Editing an antibody Fv against a DUF982 protein

The target is a DUF982 domain-containing protein from Mesorhizobium.

Target sequence (residues unprefixed): MNDKIFPRPVHLKFAPERVRVVRSAWEGLECLGDWPFGHGRRYRAALRSCRDALDGWAPPAKAMRAMIDAAREAHILQ

Starting Fv (heavy chain H: and light chain L:, each numbered sequentially): VH: QITLKESGPTLVKPTQTLTLTCTVSGFTHNIKQVHWIRQPPGKALEWLGVILQIAGDYYNAAFMSRLTITKDNSKNQVVLTMNNMDPVDTATYYCARIHVYIIEIAYWGQGTLVTVSS VL: DIQMTQSPSSLSASVGDRVTITCKASQDIDDFVAWYQQKPGKAPKLLIYDAKTRLTGVPDRFSGSGYGTDFTFTISSLQPEDIATYFCQQSANPPYTFGQGTKLEIK

Every structure and binding effect described here is a computational prediction, not a measurement.

1. Problem: If we make H:p.Ile102Asp/L:p.Ser91Tyr, do we lose affinity? Solution: No, predicted affinity is roughly kept. The Fv adopts a different pose, and the backbone hydrogen bond from H:Ile102 to Arg51 disappears. H:Asp102 finds no lasting partner, while L:Tyr91 only grazes Phe37 and Gly38. The starting design remains our baseline.

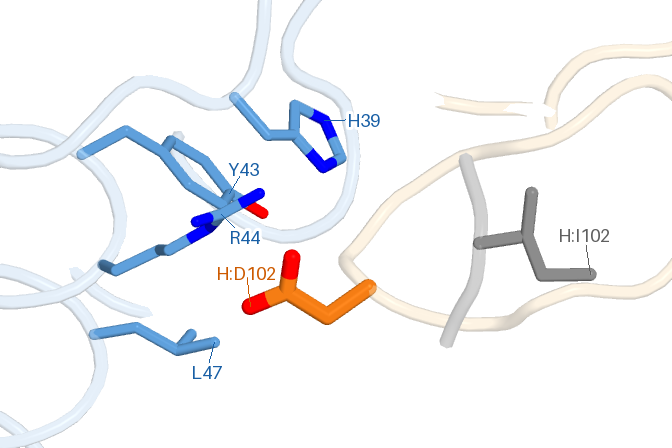
H:p.Ile102Asp is shown with His39, Tyr43, Arg44 and Leu47, the old binder overlaid on the new pose (old side chain gray, new orange, target residues blue). Each close-up shows one of several predicted models, with close polar atoms joined by dashes; the discussion ignores those that don't recur across predictions.

2. Problem: Is H:p.Leu52Tyr tolerated without loss of affinity? Solution: Yes, with computed affinity about unchanged. Leucine rests against Asp34, and the larger ring also reaches Trp35 and Pro36. However, H:Tyr58 loses its hold on Pro36 and Phe37, so gains and losses may cancel. We keep the baseline.

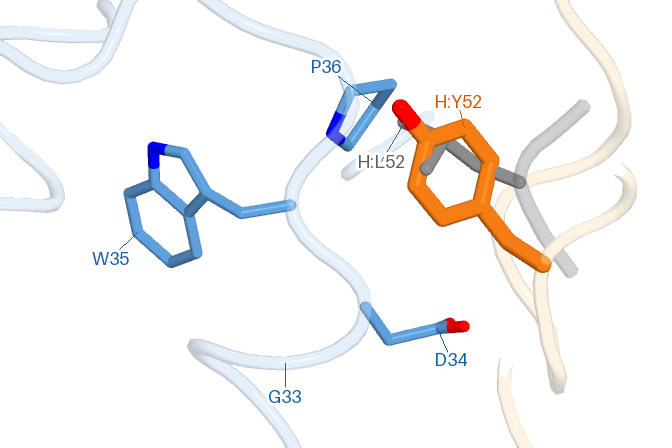
H:p.Leu52Tyr appears beside Asp34, Trp35 and Pro36.

3. Problem: Is complex formation favoured or disfavoured by H:p.Ile103Met? Solution: Favoured, in the prediction. Both side chains lie against Leu32, Gly33 and Leu47, so the contacts do not explain the gain. Perhaps flexible methionine, unbranched near the backbone, settles better into this hydrophobic patch. The edit enters the baseline.

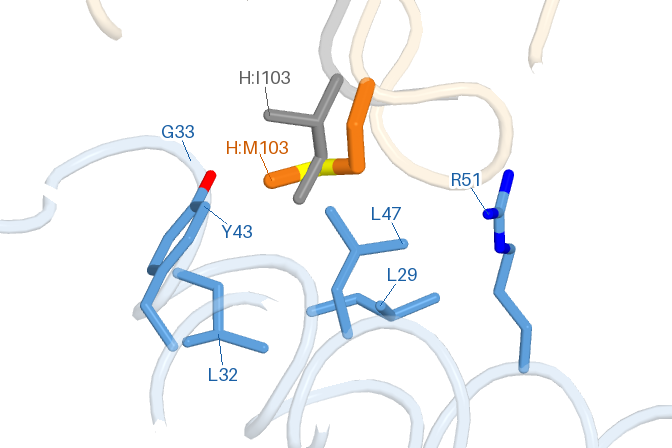
H:p.Ile103Met appears among Leu32, Gly33 and Leu47.

4. Problem: Is the L:p.Asp30Gln mutant a weaker or stronger partner for the target? Solution: Neither, as modelled. In CDR-L1, a salt bridge to Arg44 gives way to glancing contact with Arg44 and Arg48, which suggests that this bridge contributes little. Aspartate stays.

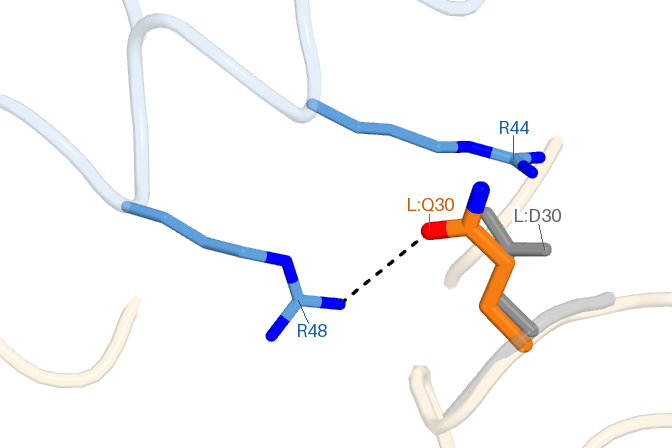
L:p.Asp30Gln is drawn with Arg44 and Arg48.

5. Problem: How does the L:p.Asn93His mutant bind compared with the baseline? Solution: It is predicted to bind about as tightly. Asparagine hydrogen-bonds to the backbone of His39, whereas histidine merely brushes His39 and Arg44. That bond seems dispensable here, but the edit is not adopted.

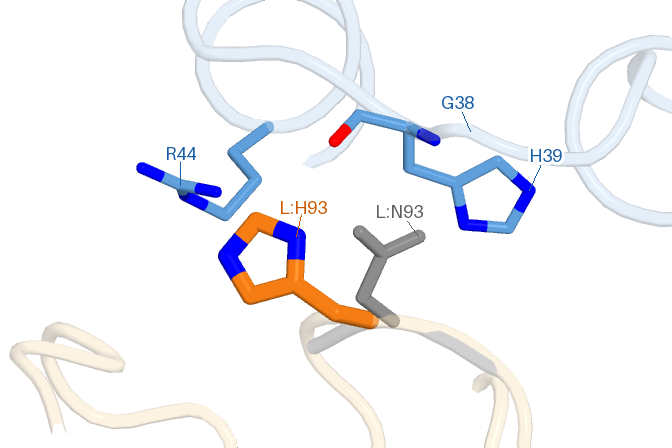
L:p.Asn93His is drawn with Gly38, His39 and Arg44.

6. Problem: If we make H:p.Leu52His/H:p.Tyr101Asp, do we lose affinity? Solution: Yes, predicted affinity falls sharply. The mutant cannot be placed reliably, so we know only the old contacts. H:Leu52 lies against Asp34 and Phe37; H:Tyr101, in CDR-H3, spans Met1, Trp26 and Arg51 and hydrogen-bonds to Asp55. Aspartate would remove that aromatic surface and might repel Asp55, although we cannot blame either edit alone. Both are discarded.

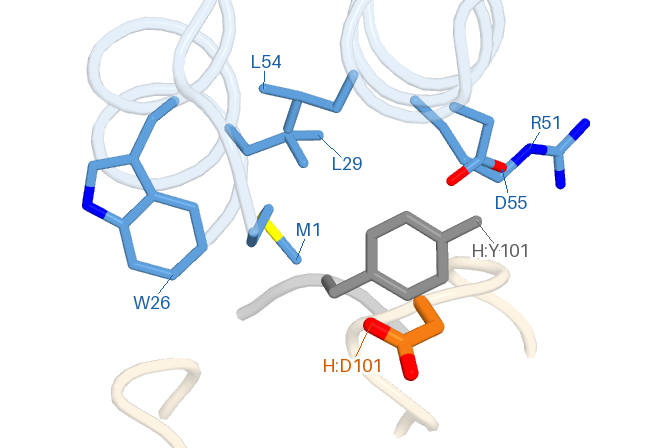
H:p.Tyr101Asp is shown with Met1, Trp26, Arg51 and Asp55.

7. Problem: Is L:p.Tyr49Lys tolerated without loss of affinity? Solution: Yes, expected affinity hardly moves. This framework tyrosine only skims Arg51. Lysine brings a like charge close to that arginine, yet may be flexible enough to limit the repulsion. The baseline stands.

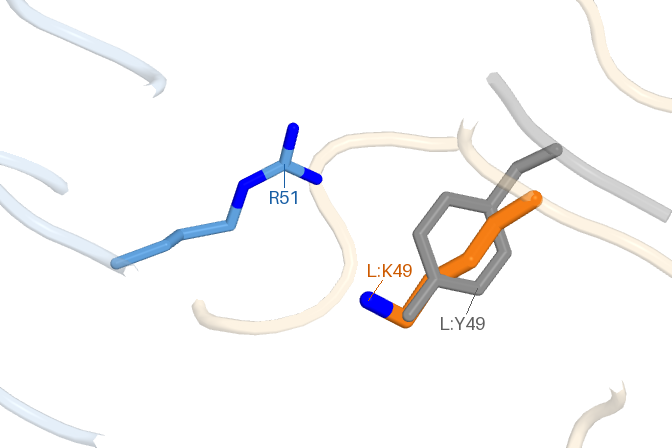
L:p.Tyr49Lys appears beside Arg51.

8. Problem: Is complex formation favoured or disfavoured by H:p.Gln33Ala? Solution: It is computed to be favoured. Glutamine in CDR-H1 hydrogen-bonds to the backbone of the target's Gly33, which alanine scarcely reaches. Meanwhile H:Met103 exchanges contact with Gly33 for Leu29. Possibly, accommodating the long polar side chain costs more than its bond repays. We carry alanine forward.

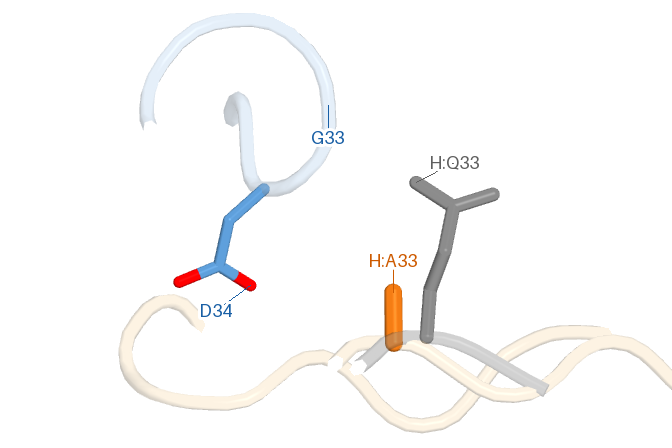
H:p.Gln33Ala appears beside the target's Gly33 and Asp34.

9. Problem: Is the H:p.Leu52Tyr/H:p.Met103Leu mutant a weaker or stronger partner? Solution: Stronger, by prediction. H:Tyr52 extends contact from Asp34 to Trp35 and Pro36 and hydrogen-bonds to the Trp35 backbone, while H:Ala55 gains a backbone bond to Asp34. H:Leu103 keeps Leu32 and Leu47 but releases Leu29. The tyrosine alone is neutral in mutant 2, but on a different baseline, so we cannot divide the credit. Both edits are retained.

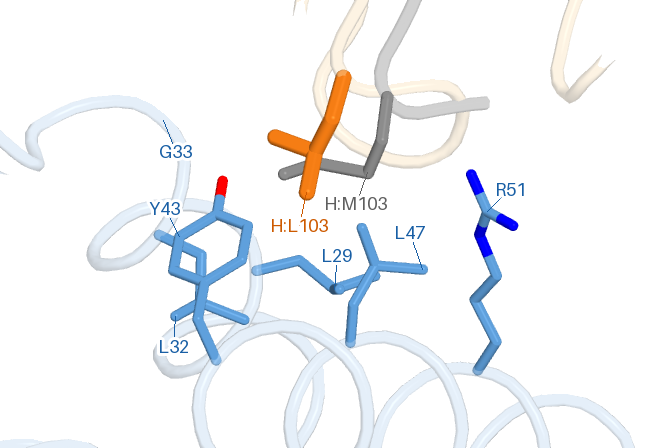
H:p.Met103Leu appears among Leu29, Leu32 and Leu47.

10. Problem: How does the L:p.Asp30Glu mutant bind compared with the baseline? Solution: Its modelled binding is much the same. The longer acid keeps the packing and salt bridge with Arg44 and also pairs with Arg48. Competition from water may leave the added bridge worth little. We stay with aspartate.

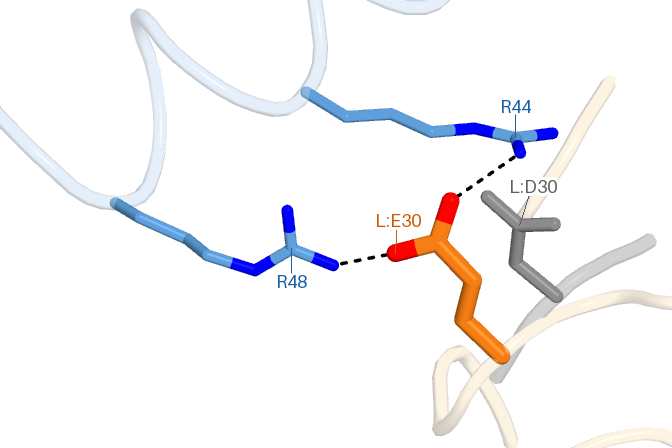
L:p.Asp30Glu is drawn with Arg44 and Arg48.

11. Problem: If we make H:p.Gln53Gly/L:p.Asp30Glu, do we lose affinity? Solution: Yes, computed affinity falls. L:Glu30 behaves as in mutant 10, where it is neutral, which points to the glycine. H:Gly53 preserves the backbone bond to Asp34, but H:Ala55 loses its own, and H:Lys32 loses its salt bridge to the target's Glu30. Despite new contacts elsewhere, glycine may make CDR-H2 too mobile. Neither edit is kept.

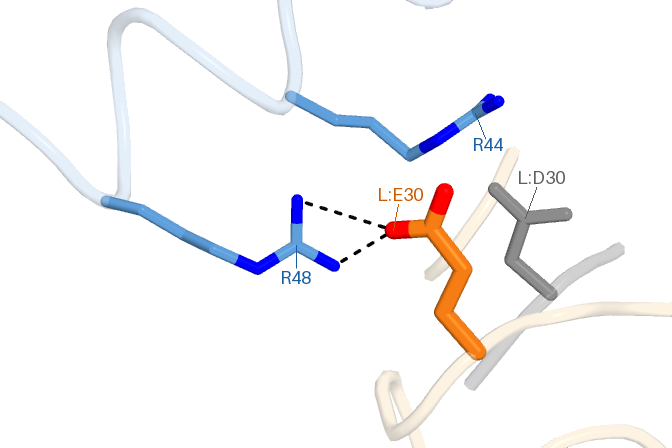
L:p.Asp30Glu, from the double mutant, is drawn with Arg44 and Arg48.

12. Problem: Is L:p.Ser91Thr tolerated without loss of affinity? Solution: No, affinity is predicted to drop. Serine just grazes His39; threonine bonds to it through the backbone, while L:Asn93 loses its bond to His39. Since mutant 5 gives up that bond harmlessly, the contacts offer no clear explanation, though the added methyl may disturb CDR-L3. Serine stays.

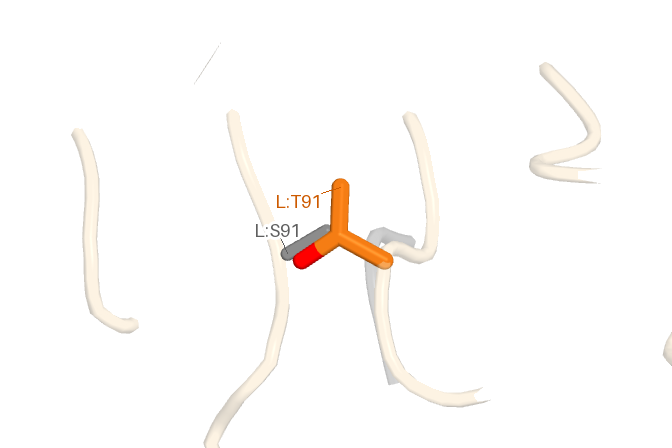
L:p.Ser91Thr is shown with no target residue near enough to draw.

13. Problem: Is complex formation favoured or disfavoured by H:p.Ile98Leu/L:p.Asp31Glu? Solution: Favoured, as modelled. L:Asp31 has no stable partner, whereas the longer L:Glu31 forms a salt bridge with Arg48. H:Leu98, like isoleucine, only skims Gly33, and nearby H:Tyr101 gains contact with Leu54. The bridge is a plausible contributor, but neither edit is tested alone. Both join the baseline.

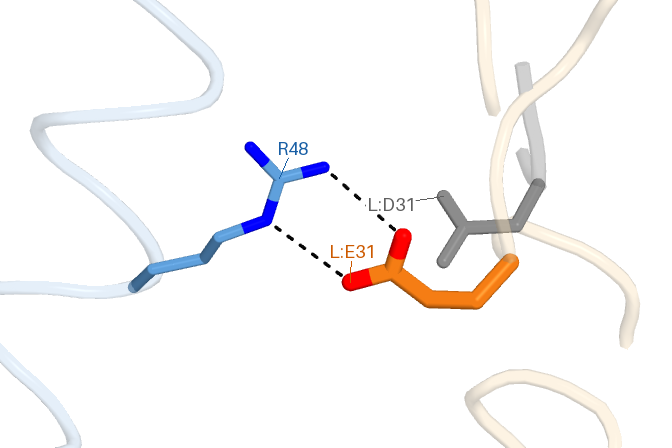
L:p.Asp31Glu appears beside Arg48.

14. Problem: Is the L:p.Asp50Leu mutant a weaker or stronger partner? Solution: Weaker, by prediction. Aspartate in CDR-L2 forms a salt bridge with Arg51. Leucine still leans on that arginine but cannot balance its charge, which probably matters for a residue also covered by CDR-H3. We keep the acid.

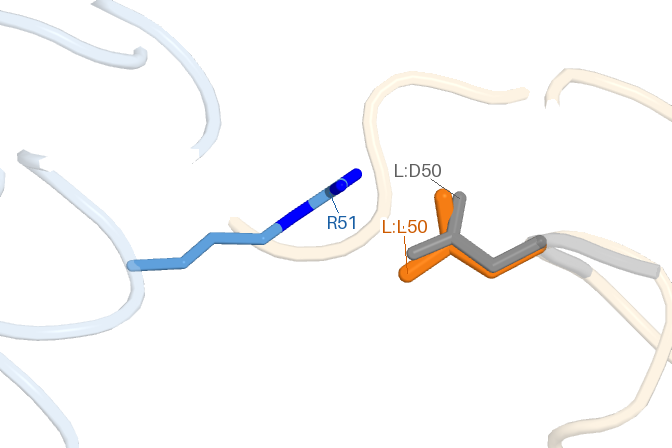
L:p.Asp50Leu appears beside Arg51.

15. Problem: How does the H:p.Gly56Asn mutant bind compared with the baseline? Solution: It is expected to bind more weakly. Asparagine turns a faint contact with Arg18 into a hydrogen bond, while H:Tyr101 loses Leu54. The CDR-H2 turn may need a backbone shape that glycine adopts more easily, outweighing the new bond. Glycine remains.

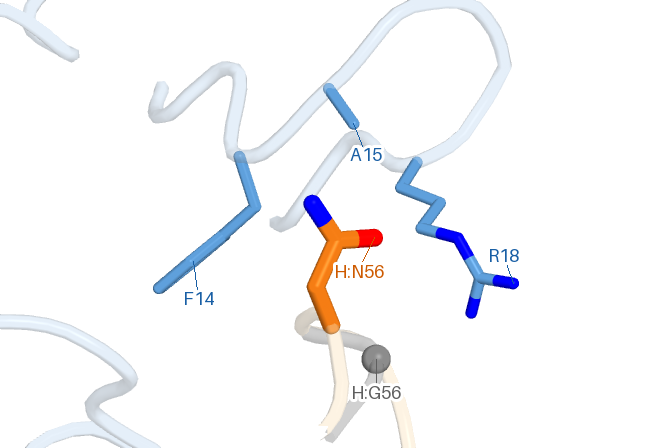
H:p.Gly56Asn is drawn with Phe14, Ala15 and Arg18.

16. Problem: If we make H:p.Ala55Gly, do we lose affinity? Solution: No, predicted affinity is about level. Alanine sits against Phe14, Asp34 and Pro36, with a backbone bond to Asp34; glycine only brushes Arg18 and Pro36. New packing by H:His29 against Trp26, and by H:Ile31 against Glu30 and Gly33, may compensate. The baseline is unchanged.

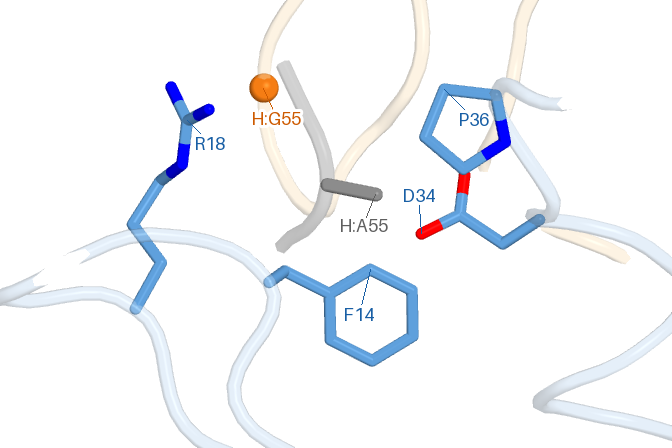
H:p.Ala55Gly is drawn with Phe14, Arg18, Asp34 and Pro36.

The best design is mutant 13, which carries H:p.Gln33Ala/H:p.Leu52Tyr/H:p.Ile98Leu/H:p.Ile103Leu/L:p.Asp31Glu. It is predicted to bind far better than the starting Fv, with a confidently modelled interface.

Final sequence: VH: QITLKESGPTLVKPTQTLTLTCTVSGFTHNIKAVHWIRQPPGKALEWLGVIYQIAGDYYNAAFMSRLTITKDNSKNQVVLTMNNMDPVDTATYYCARLHVYILEIAYWGQGTLVTVSS VL: DIQMTQSPSSLSASVGDRVTITCKASQDIDEFVAWYQQKPGKAPKLLIYDAKTRLTGVPDRFSGSGYGTDFTFTISSLQPEDIATYFCQQSANPPYTFGQGTKLEIK

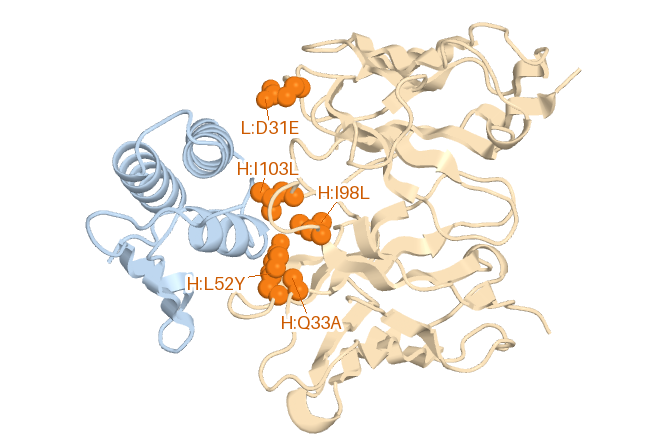
The final complex is shown with the target pale blue, the binder pale orange and side chains that differ from the start as orange spheres.

What, then, does this target want from a binder? In CDR-H3, the predictions favour a hydrophobic residue such as H:Leu103 or H:Met103 against Leu32 and Leu47. They also favour designs that keep H:Tyr101, an aromatic residue that covers Trp26 and Arg51 and bonds to Asp55. CDR-H2 holds Asp34 through backbone bonds from H:Gln53, H:Ile54 and H:Ala55, while H:Tyr52, favoured together with H:Leu103, covers Trp35 and Pro36. Nearby, small H:Ala33 is preferred to glutamine.

The light chain meets the target's arginines with acids. L:Asp50 opposite Arg51 has the clearest support, L:Glu31 reaches Arg48 and is favoured jointly with H:Leu98, and L:Asp30 is more forgiving.

The predictions argue against making L:Asp50 hydrophobic, putting glycine in place of H:Gln53, asparagine in place of H:Gly56 or threonine in place of L:Ser91, and especially against combining H:His52 with H:Asp101. An added hydrogen bond or salt bridge does not by itself guarantee better predicted binding.